Designing a minibinder for a Burkholderiaceae integrase

The target is an integrase from Burkholderiaceae, possibly a single domain of it: MGTISVRERKDKSIGYTAQIRLKRGGRVAYTEAKTFDRKQAAAAWIVKREKELARPGGIEAAAQVDPLFSEVIEKYVRESIKKIGRTKAQVLNAVARAPIGEKRCSELGSTDYVDFAKSLDVLPQTASNYMSHIGAVVNVARPAWGYPLSEQALKDARRVLSHLGHTGKSAKRERRVSFAELDLLLEH

The starting minibinder, and first baseline, is: DEEERRERYARMLEEYRELMEELEERRARRRASGSGDDDDEDDEDQKETDRLFAEYLLIKEALEEMA

Co-folded model of the target and the binder:
Amino acid sequence: MGTISVRERKDKSIGYTAQIRLKRGGRVAYTEAKTFDRKQAAAAWIVKREKELARPGGIEAAAQVDPLFSEVIEKYVRESIKKIGRTKAQVLNAVARAPIGEKRCSELGSTDYVDFAKSLDVLPQTASNYMSHIGAVVNVARPAWGYPLSEQALKDARRVLSHLGHTGKSAKRERRVSFAELDLLLEH
Amino acid sequence: DEEERRERYARMLEEYRELMEELEERRARRRASGSGDDDDEDDEDQKETDRLFAEYLLIKEALEEMA
């Protein structure tokens, strides 16, 4: 029995917060909330999510499907409104076939993304393009399908790659990174 | 109620079409501005487009199940 409430964000835009509360014996056994830009997306999410949680053991089983990253990429390509461009298709296919594609969504950490990008041994602009396409997949798969891909892991990886000069434009200028900055980026 | 179900479907279909049009408009704007492939950059416009596409996918799935 999900509900939608209207929220004004700090930037004055309107958000639609969907809330789900599931009860057992008159007590709340599960609660979840998510905010959407569109009311019908919030409504669609409630229907989908309540159905998933209603399956036997759905609440107890952590309630998340955890596919291989390659399977997520294949779904992303399949669901595109228009045929994706040749370059994007080549990039995503390469990601799906790499070792990172054989890991489950929940297993992907920042070091997996960093190692993948470094393994490409390509110009920084090309590595940036790969990371942007990975970012698009993660940005869509999390809200659309609820897959357990860490946004923070990807953010951390992109920071490390940029600061170490593995991504960026082909220009030769690179910022020097202090030991303190590097430790902070790699430790957390 | 059958009439209530039809009204929910119509509202969802309307927003599905609006999202599709906005996604196409964003794609056309990026190409017209000479920024290249609309998926090449990690900027605020692309992040917003990704959010809209995710919501489009949720609505699309719901419509398919209601059909």
């Amino acid at each position: 029995m999900g509900t939608i409430s209207v929220r004004e964000r700090k930037d004055k835009s309107i958000g639609y917060t969907a809330q789900i509360r599931l009860k057992r014996g008159g007590r709340v056994a599960y609660t979840e909330a998510k905010t959407f830009d569109r009311k019908q997306a919030a409504a669609a999410w409630i229907v989908k999510r309540e159905k998933e949680l209603a399956r036997p053991g759905g609440i107890e089983a952590a309630a998340q499907v955890d596919p291989l990253f390659s399977e997520v990429i294949e779904k992303y390509v399949r669901e595109s409104i228009k045929k994706i461009g040749r370059t994007k298709a080549q990039v995503l296919n390469a990601v799906a076939r790499a070792p990172i594609g054989e890991k489950r969504c929940s297993e992907l950490g920042s070091t997996d993304y960093v190692d993948f990008a470094k393994s490409l041994d390509v110009l920084p602009q090309t590595a940036s393009n790969y990371m942007s396409h990975i970012g698009a997949v993660v940005n869509v798969a999390r809200p659309a399908w609820g897959y357990p891909l860490s946004e923070q892991a990807l953010k951390d990886a992109r920071r490390v790659l940029s600061h170490l000069g593995h991504t960026g434009k082909s220009a030769k200028r690179e910022r020097r990174v202090s030991f303190a900055e590097l430790d902070l980026l790699l430790e957390h | 109620d059958e009439e209530e179900r039809r009204e929910r479907y119509a509202r969802m279909l309307e927003e599905y079409r609006e999202l599709m049009e906005e996604l196409e408009e964003r794609r056309a704007r990026r190409r017209a501005s000479g920024s290249g492939d609309d998926d090449d950059e990690d900027d605020e416009d692309q992040k917003e487009t990704d959010r809209l596409f995710a919501e489009y996918l949720l609505i699309k799935e719901a419509l398919e199940e209601m059909a």

All structures and binding effects described here come from computation, and none has been measured.

1. Problem: Summarise the predicted binding consequence of the binder changes L58->E and I59->P. Solution: Greatly reduced binding. In the binder's second helix, L58 rests against the target's F36, W45 and A144, and I59 against its Q40 and A41. The mutant cannot be placed reliably on the target. Glutamate would bring charge into a hydrophobic patch and proline disrupts helices, so either could be responsible. The baseline stays.

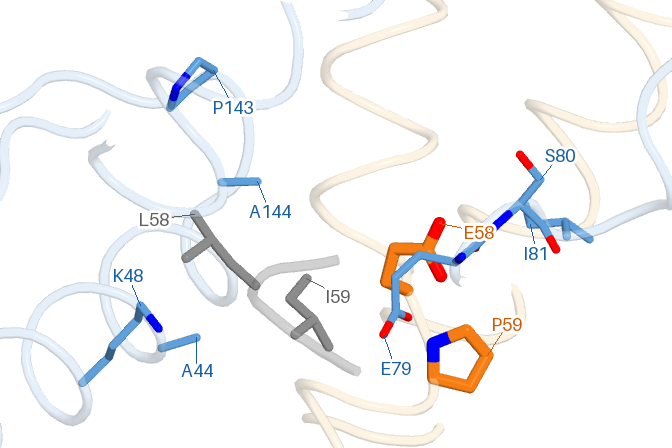
L58->E and I59->P laid onto the earlier pose near target A44, P143 and A144, with old side chains gray, new ones orange and target residues blue. Dashes in these pictures mark polar contacts in a single prediction; the description keeps to bonds found in a majority of the models.

2. Problem: Are E61->H and A62->I likely to be harmful to binding? Solution: Yes, they are predicted to be harmful. Further along the second helix, E61 forms a salt bridge with the target's K48, and A62 sits against its A44. No dependable binding mode emerges for the mutant. Histidine gives up the negative charge, and isoleucine may be too bulky for alanine's place. Neither is kept.

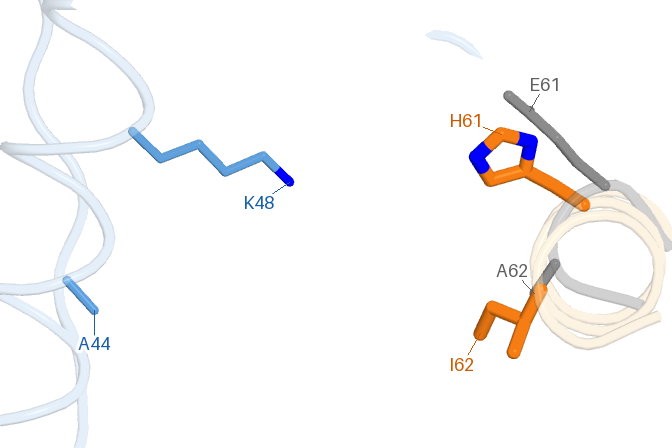
E61->H and A62->I beside target K48 and A44.

3. Problem: Is a gain, a loss or no change expected from D43->E and A62->G? Solution: A predicted gain. D43, early in the second helix, has no lasting target contact, whereas the longer E43 takes over the salt bridge to the target's R158 from binder D42. G62 only grazes the target's A44 and V47, while binder E65 and M66 gain packing against target K51 and V47, respectively. Removing a methyl group may let the helix end settle closer, though either change could supply the gain. This mutant becomes the baseline.

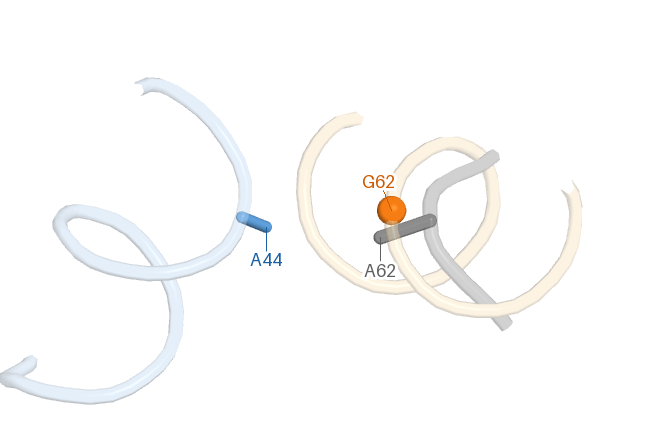
A62->G beside target A44.

4. Problem: In predicted binding, is the mutant with R11->Q and D38->W an improvement or a regression from the baseline? Solution: A regression. Position 11, in the first helix, brushes the target's Q40 with either side chain. D38, in the binder's loop, lightly touches target H133, but tryptophan finds no steady partner. Binder D37 gains contact with target R173, while binder M66 leaves target V47. These peripheral shifts do not clearly explain the loss, and the baseline stands.

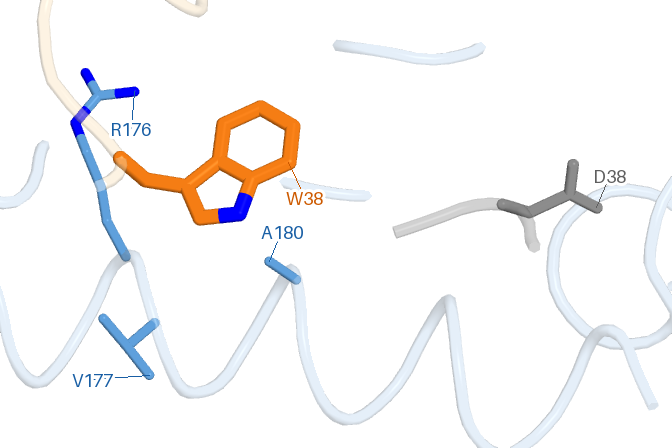
D38->W with the old binder laid onto the new pose, near target R176, V177 and A180.

5. Problem: Are D50->T and F53->N predicted to be tolerated without loss of affinity? Solution: No, much of the predicted affinity is lost. Midway along the second helix, D50 lies against the target's A136, N139 and V140 and hydrogen-bonds to N139. F53 nestles among target Y76, S80, I81 and V140. The mutant's placement is uncertain. Asparagine probably cannot replace the ring's hydrophobic surface, and threonine may miss the hydrogen bond. Both changes are dropped.

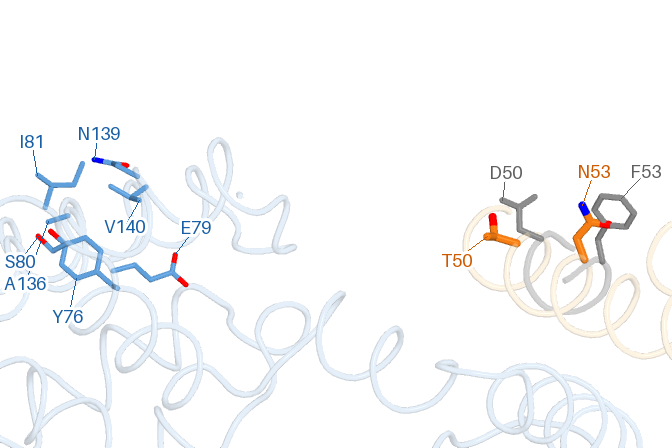
D50->T and F53->N among target Y76, I81, A136, N139 and V140.

6. Problem: Summarise the expected effect of L52->A and K60->A on binding. Solution: Sharply reduced binding is predicted. Both sit in the second helix, where L52 just reaches the target's R38 and K60 forms a salt bridge with its E79. The model finds no convincing arrangement for the mutant complex. Losing the charge pair is a plausible cause, though leucine might also support the binder's own fold. The baseline is retained.

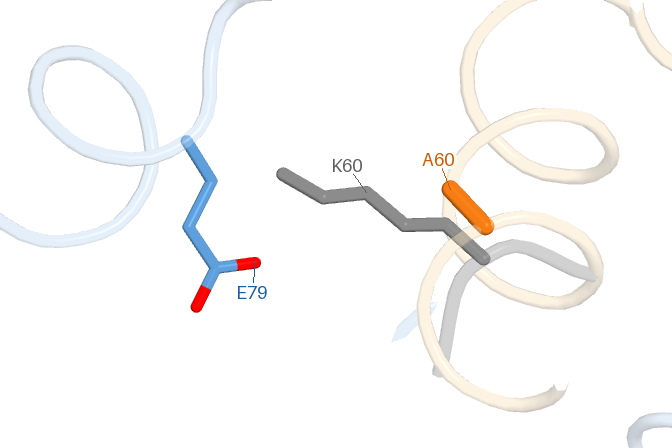
K60->A beside target E79.

7. Problem: Are L57->M and E65->W likely to harm binding? Solution: Yes, severe harm is predicted. L57, in the second helix, fits against the target's E79, A144 and W145. E65, near that helix's end, touches target V47 and forms a salt bridge with target K51. The mutant has no trustworthy bound position. Flexible methionine may fill leucine's place less well, or tryptophan may crowd the helix end. Neither goes forward.

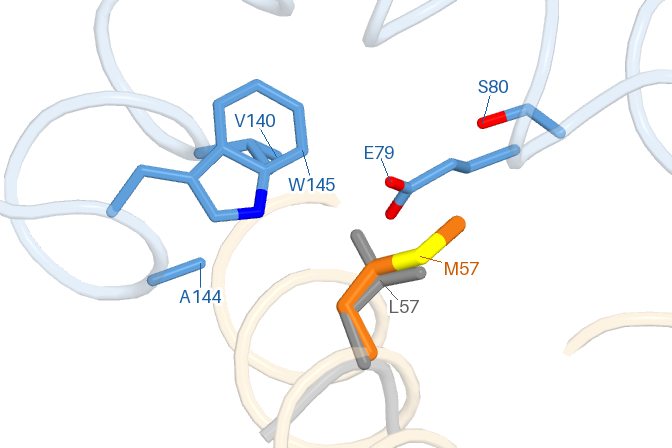
L57->M near target E79, A144 and W145.

8. Problem: Do E24->K and R51->F give a predicted gain, loss or no change? Solution: A large loss. E24, in the first helix, forms a salt bridge with the target's K82, whereas lysine brings a like charge and makes no stable contact. In the second helix, F51 trades arginine's salt bridge with target D37 for packing against target F36, D37 and P143. Binder L23 and R27 also lose touch with target I81 and K82. New contacts apparently fail to offset the lost ones, and the baseline remains.

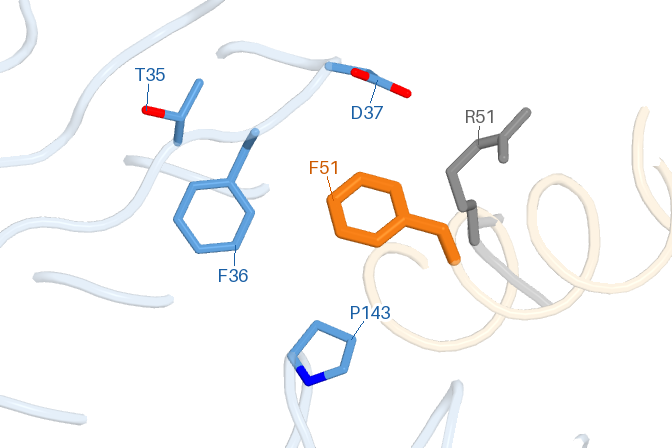
R51->F beside target F36, D37 and P143.

9. Problem: Is the mutant with L58->V and E65->A predicted to be an improvement or a regression in binding? Solution: A large improvement. V58 keeps leucine's contacts with the target's F36, W45 and A144 and adds its A41, while binder I59 now reaches target A44. A65 gives up the salt bridge to target K51, but hydrogen-bonds to it through the backbone and rests against target K48. Smaller side chains may let the second helix seat more snugly, although this pair alone cannot show which matters. Both join the baseline.

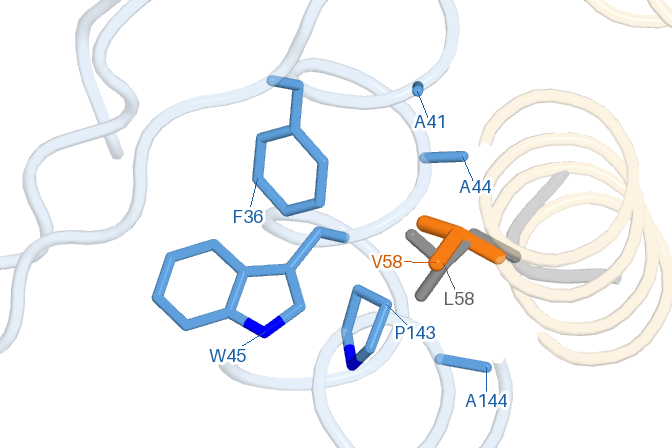
L58->V among target F36, A41, W45 and A144.

10. Problem: Are L52->I and A65->E expected to be tolerated without loss of affinity? Solution: Yes, predicted affinity is about unchanged. Isoleucine skims the target's R38 as leucine does. E65 lies against target V47 and K51 instead of K48 and keeps the backbone hydrogen bond. Binder R51 loses both its salt bridge to target D37 and its proximity to the like-charged target R9. Restoring glutamate at little apparent cost suggests that V58 drives the previous gain, though L52->I clouds the comparison. The baseline keeps L52 and A65.

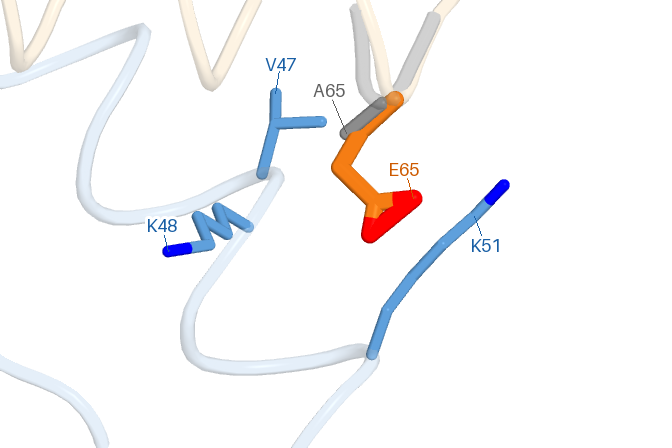
A65->E near target V47, K48 and K51.

11. Problem: Summarise what E24->D and E55->R are predicted to do to binding. Solution: Binding is strongly reduced in the model. D24 forms a salt bridge with the target's K82, where the baseline's glutamate only makes contact. E55, in the second helix, lies against target F36, D37 and A41 and hydrogen-bonds to the backbone of target D37 and R38. Arginine holds none of these, the binder shifts, and its M12 and E15 lose contacts. Those backbone bonds probably matter more than relieving repulsion from target D37, since arginine cannot accept them. The baseline is unchanged.

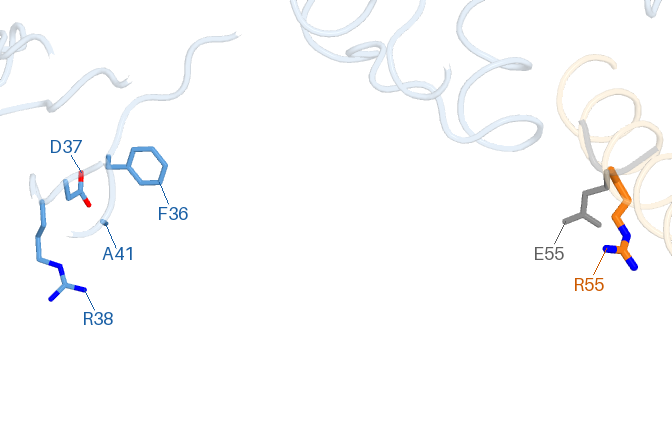
E55->R near target F36, D37, R38 and A41.

12. Problem: Are the binder changes D37->A and F53->W likely to be harmful to binding? Solution: Yes, some harm is predicted. The binder's loop residue D37 has a backbone hydrogen bond with target K172, which disappears with alanine. W53 still meets the target's Y76, S80 and V140 but misses I81. Binder L57 also loses target E79, and binder R51 its salt bridge. The larger ring may nudge the helix out of position, though the loop could contribute too. Neither change is adopted.

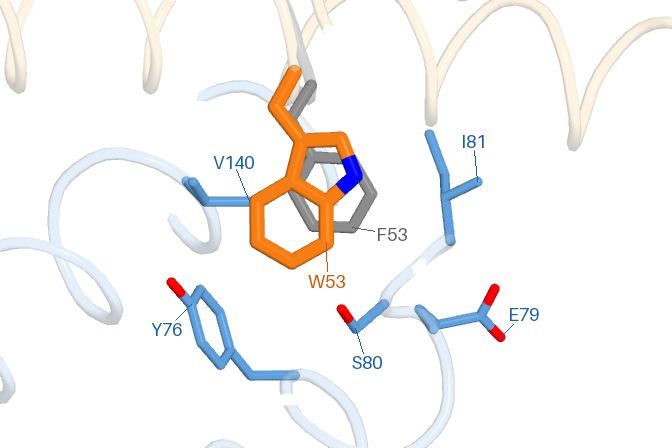
F53->W among target Y76, S80, I81 and V140.

13. Problem: Gain, loss or no change in predicted binding from D50->A and M66->Q? Solution: A heavy loss. Alanine lacks the carboxylate that lets D50 hydrogen-bond to the target's N139, and glutamine is a more polar partner than M66 for the target's V47. The mutant's docking is too uncertain to read contacts from. This echoes mutant 5, though D50 is never changed alone. The baseline carries on.

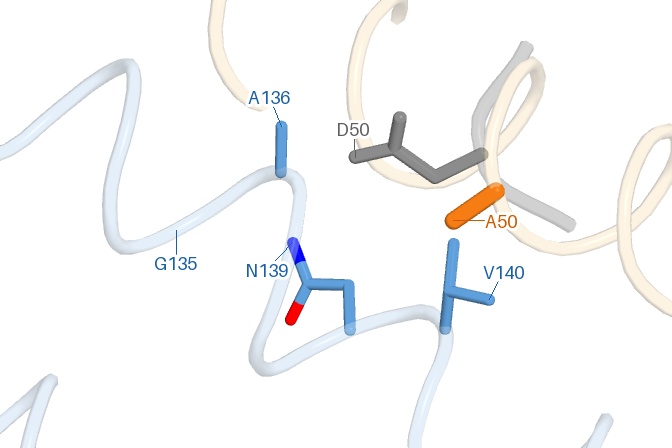
D50->A near target A136, N139 and V140.

14. Problem: For predicted binding, do M12->L and D39->V make an improvement or a regression? Solution: A major regression. In the first helix, M12 reaches the target's A43 and A44, whereas leucine meets its Q40 instead. Binder E15 loses target R38 and Q40, and binder L19 also loses R38. At the start of the second helix, V39 drops aspartate's faint contacts with target K169 and S170. Methionine's long, unbranched side chain may help position the first helix. The baseline stays.

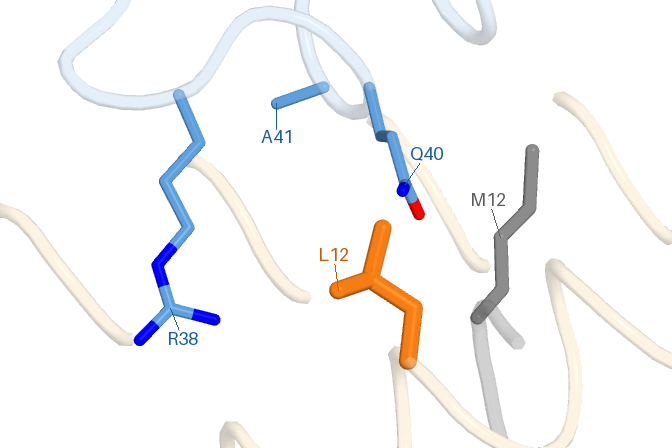
M12->L with the old binder laid onto the new pose, near target R38, Q40 and A41.

15. Problem: Is affinity expected to survive R8->Y and E24->L without loss? Solution: No, predicted affinity falls steeply. Both lie in the first helix, where R8 grazes the target's M1 and Q40, and E24 rests against its K82. No reliable complex is found for the mutant. Leucine removes a negative charge beside that lysine, but tyrosine's role cannot be separated from this. Both are set aside.

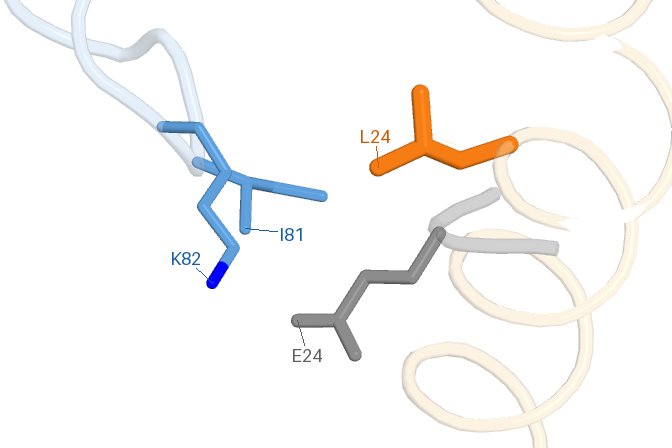
E24->L laid onto the earlier pose, beside target I81 and K82.

16. Problem: Summarise the predicted binding consequence of R8->Y with A54->L. Solution: Much weaker binding. A54, in the second helix, sits against the target's V140 and P143, where leucine may not have room. Again the model cannot settle on a bound position. R8->Y is shared with mutant 15, so it could account for both losses despite arginine's marginal contacts. The baseline holds.

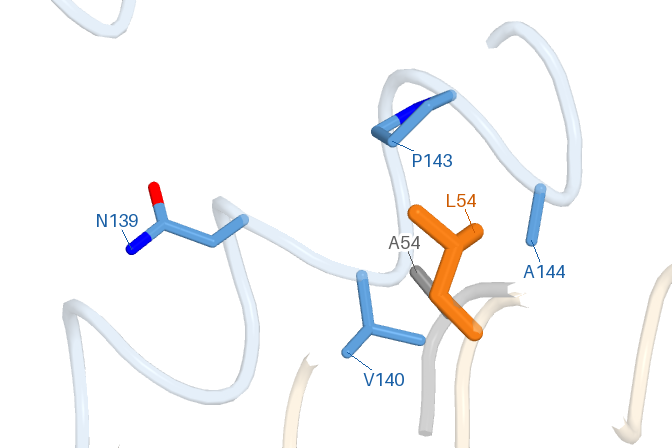
A54->L near target V140, P143 and A144.

17. Problem: Are D39->V and D40->N likely to harm binding? Solution: No, they are predicted to be roughly neutral. V39 again lacks the light contacts with target K169 and S170, and neighbouring position 40 makes no persistent target contact with either side chain. Binder R51 no longer sits close to target R9. Since D39->V appears tolerated here, M12->L is the likelier cause of the loss in mutant 14. The baseline is kept.

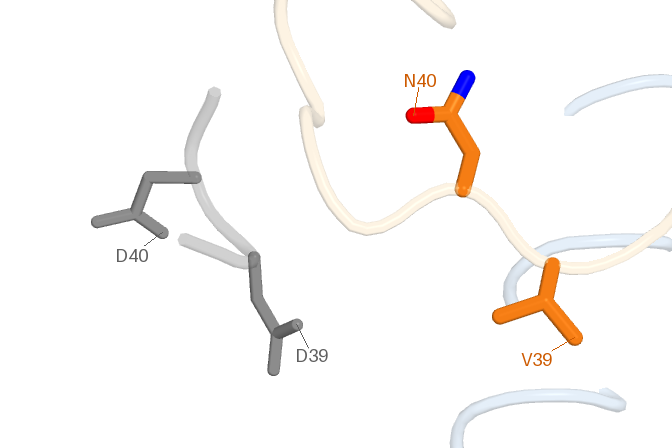
D39->V and D40->N with the old binder laid onto the new pose, and no target residue close enough to be drawn.

The best design is mutant 9, which carries D43->E, L58->V, A62->G and E65->A. It is predicted to bind far better than the start, with a confidently modelled interface.

Its sequence is: DEEERRERYARMLEEYRELMEELEERRARRRASGSGDDDDEDEEDQKETDRLFAEYLVIKEGLEAMA

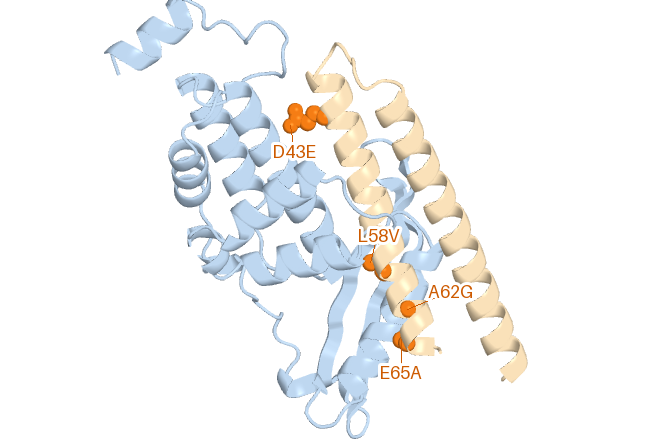
The final complex, with the target pale blue, the binder pale orange and side chains that differ from the start as orange spheres.

The predictions favor a closely seated second helix with hydrophobic side chains of the right size: F53 against the target's Y76, I81 and V140, L57 against its A144 and W145, and V58 against its F36, A41 and W45. Binder positions 54 and 62 appear to suit small residues. In the first helix, M12 reaching target A43 and A44 is favored over leucine.

Around this core, the favored design places acidic groups at binder position 50 for the target's N139, at 55 for the backbone of its D37 and R38, at 43 for its R158, at 61 for its K48 and at 24 beside its K82. Binder K60 answers target E79. Positions 39 and 40 seem permissive, and 65 accepts alanine or glutamate.

The predictions argue against charge or proline in the hydrophobic core, extra bulk at close contacts, and removing or reversing the charges at binder positions 24, 50, 55, 60 and 61. Because every mutant carries two changes, these preferences for individual positions remain inferences.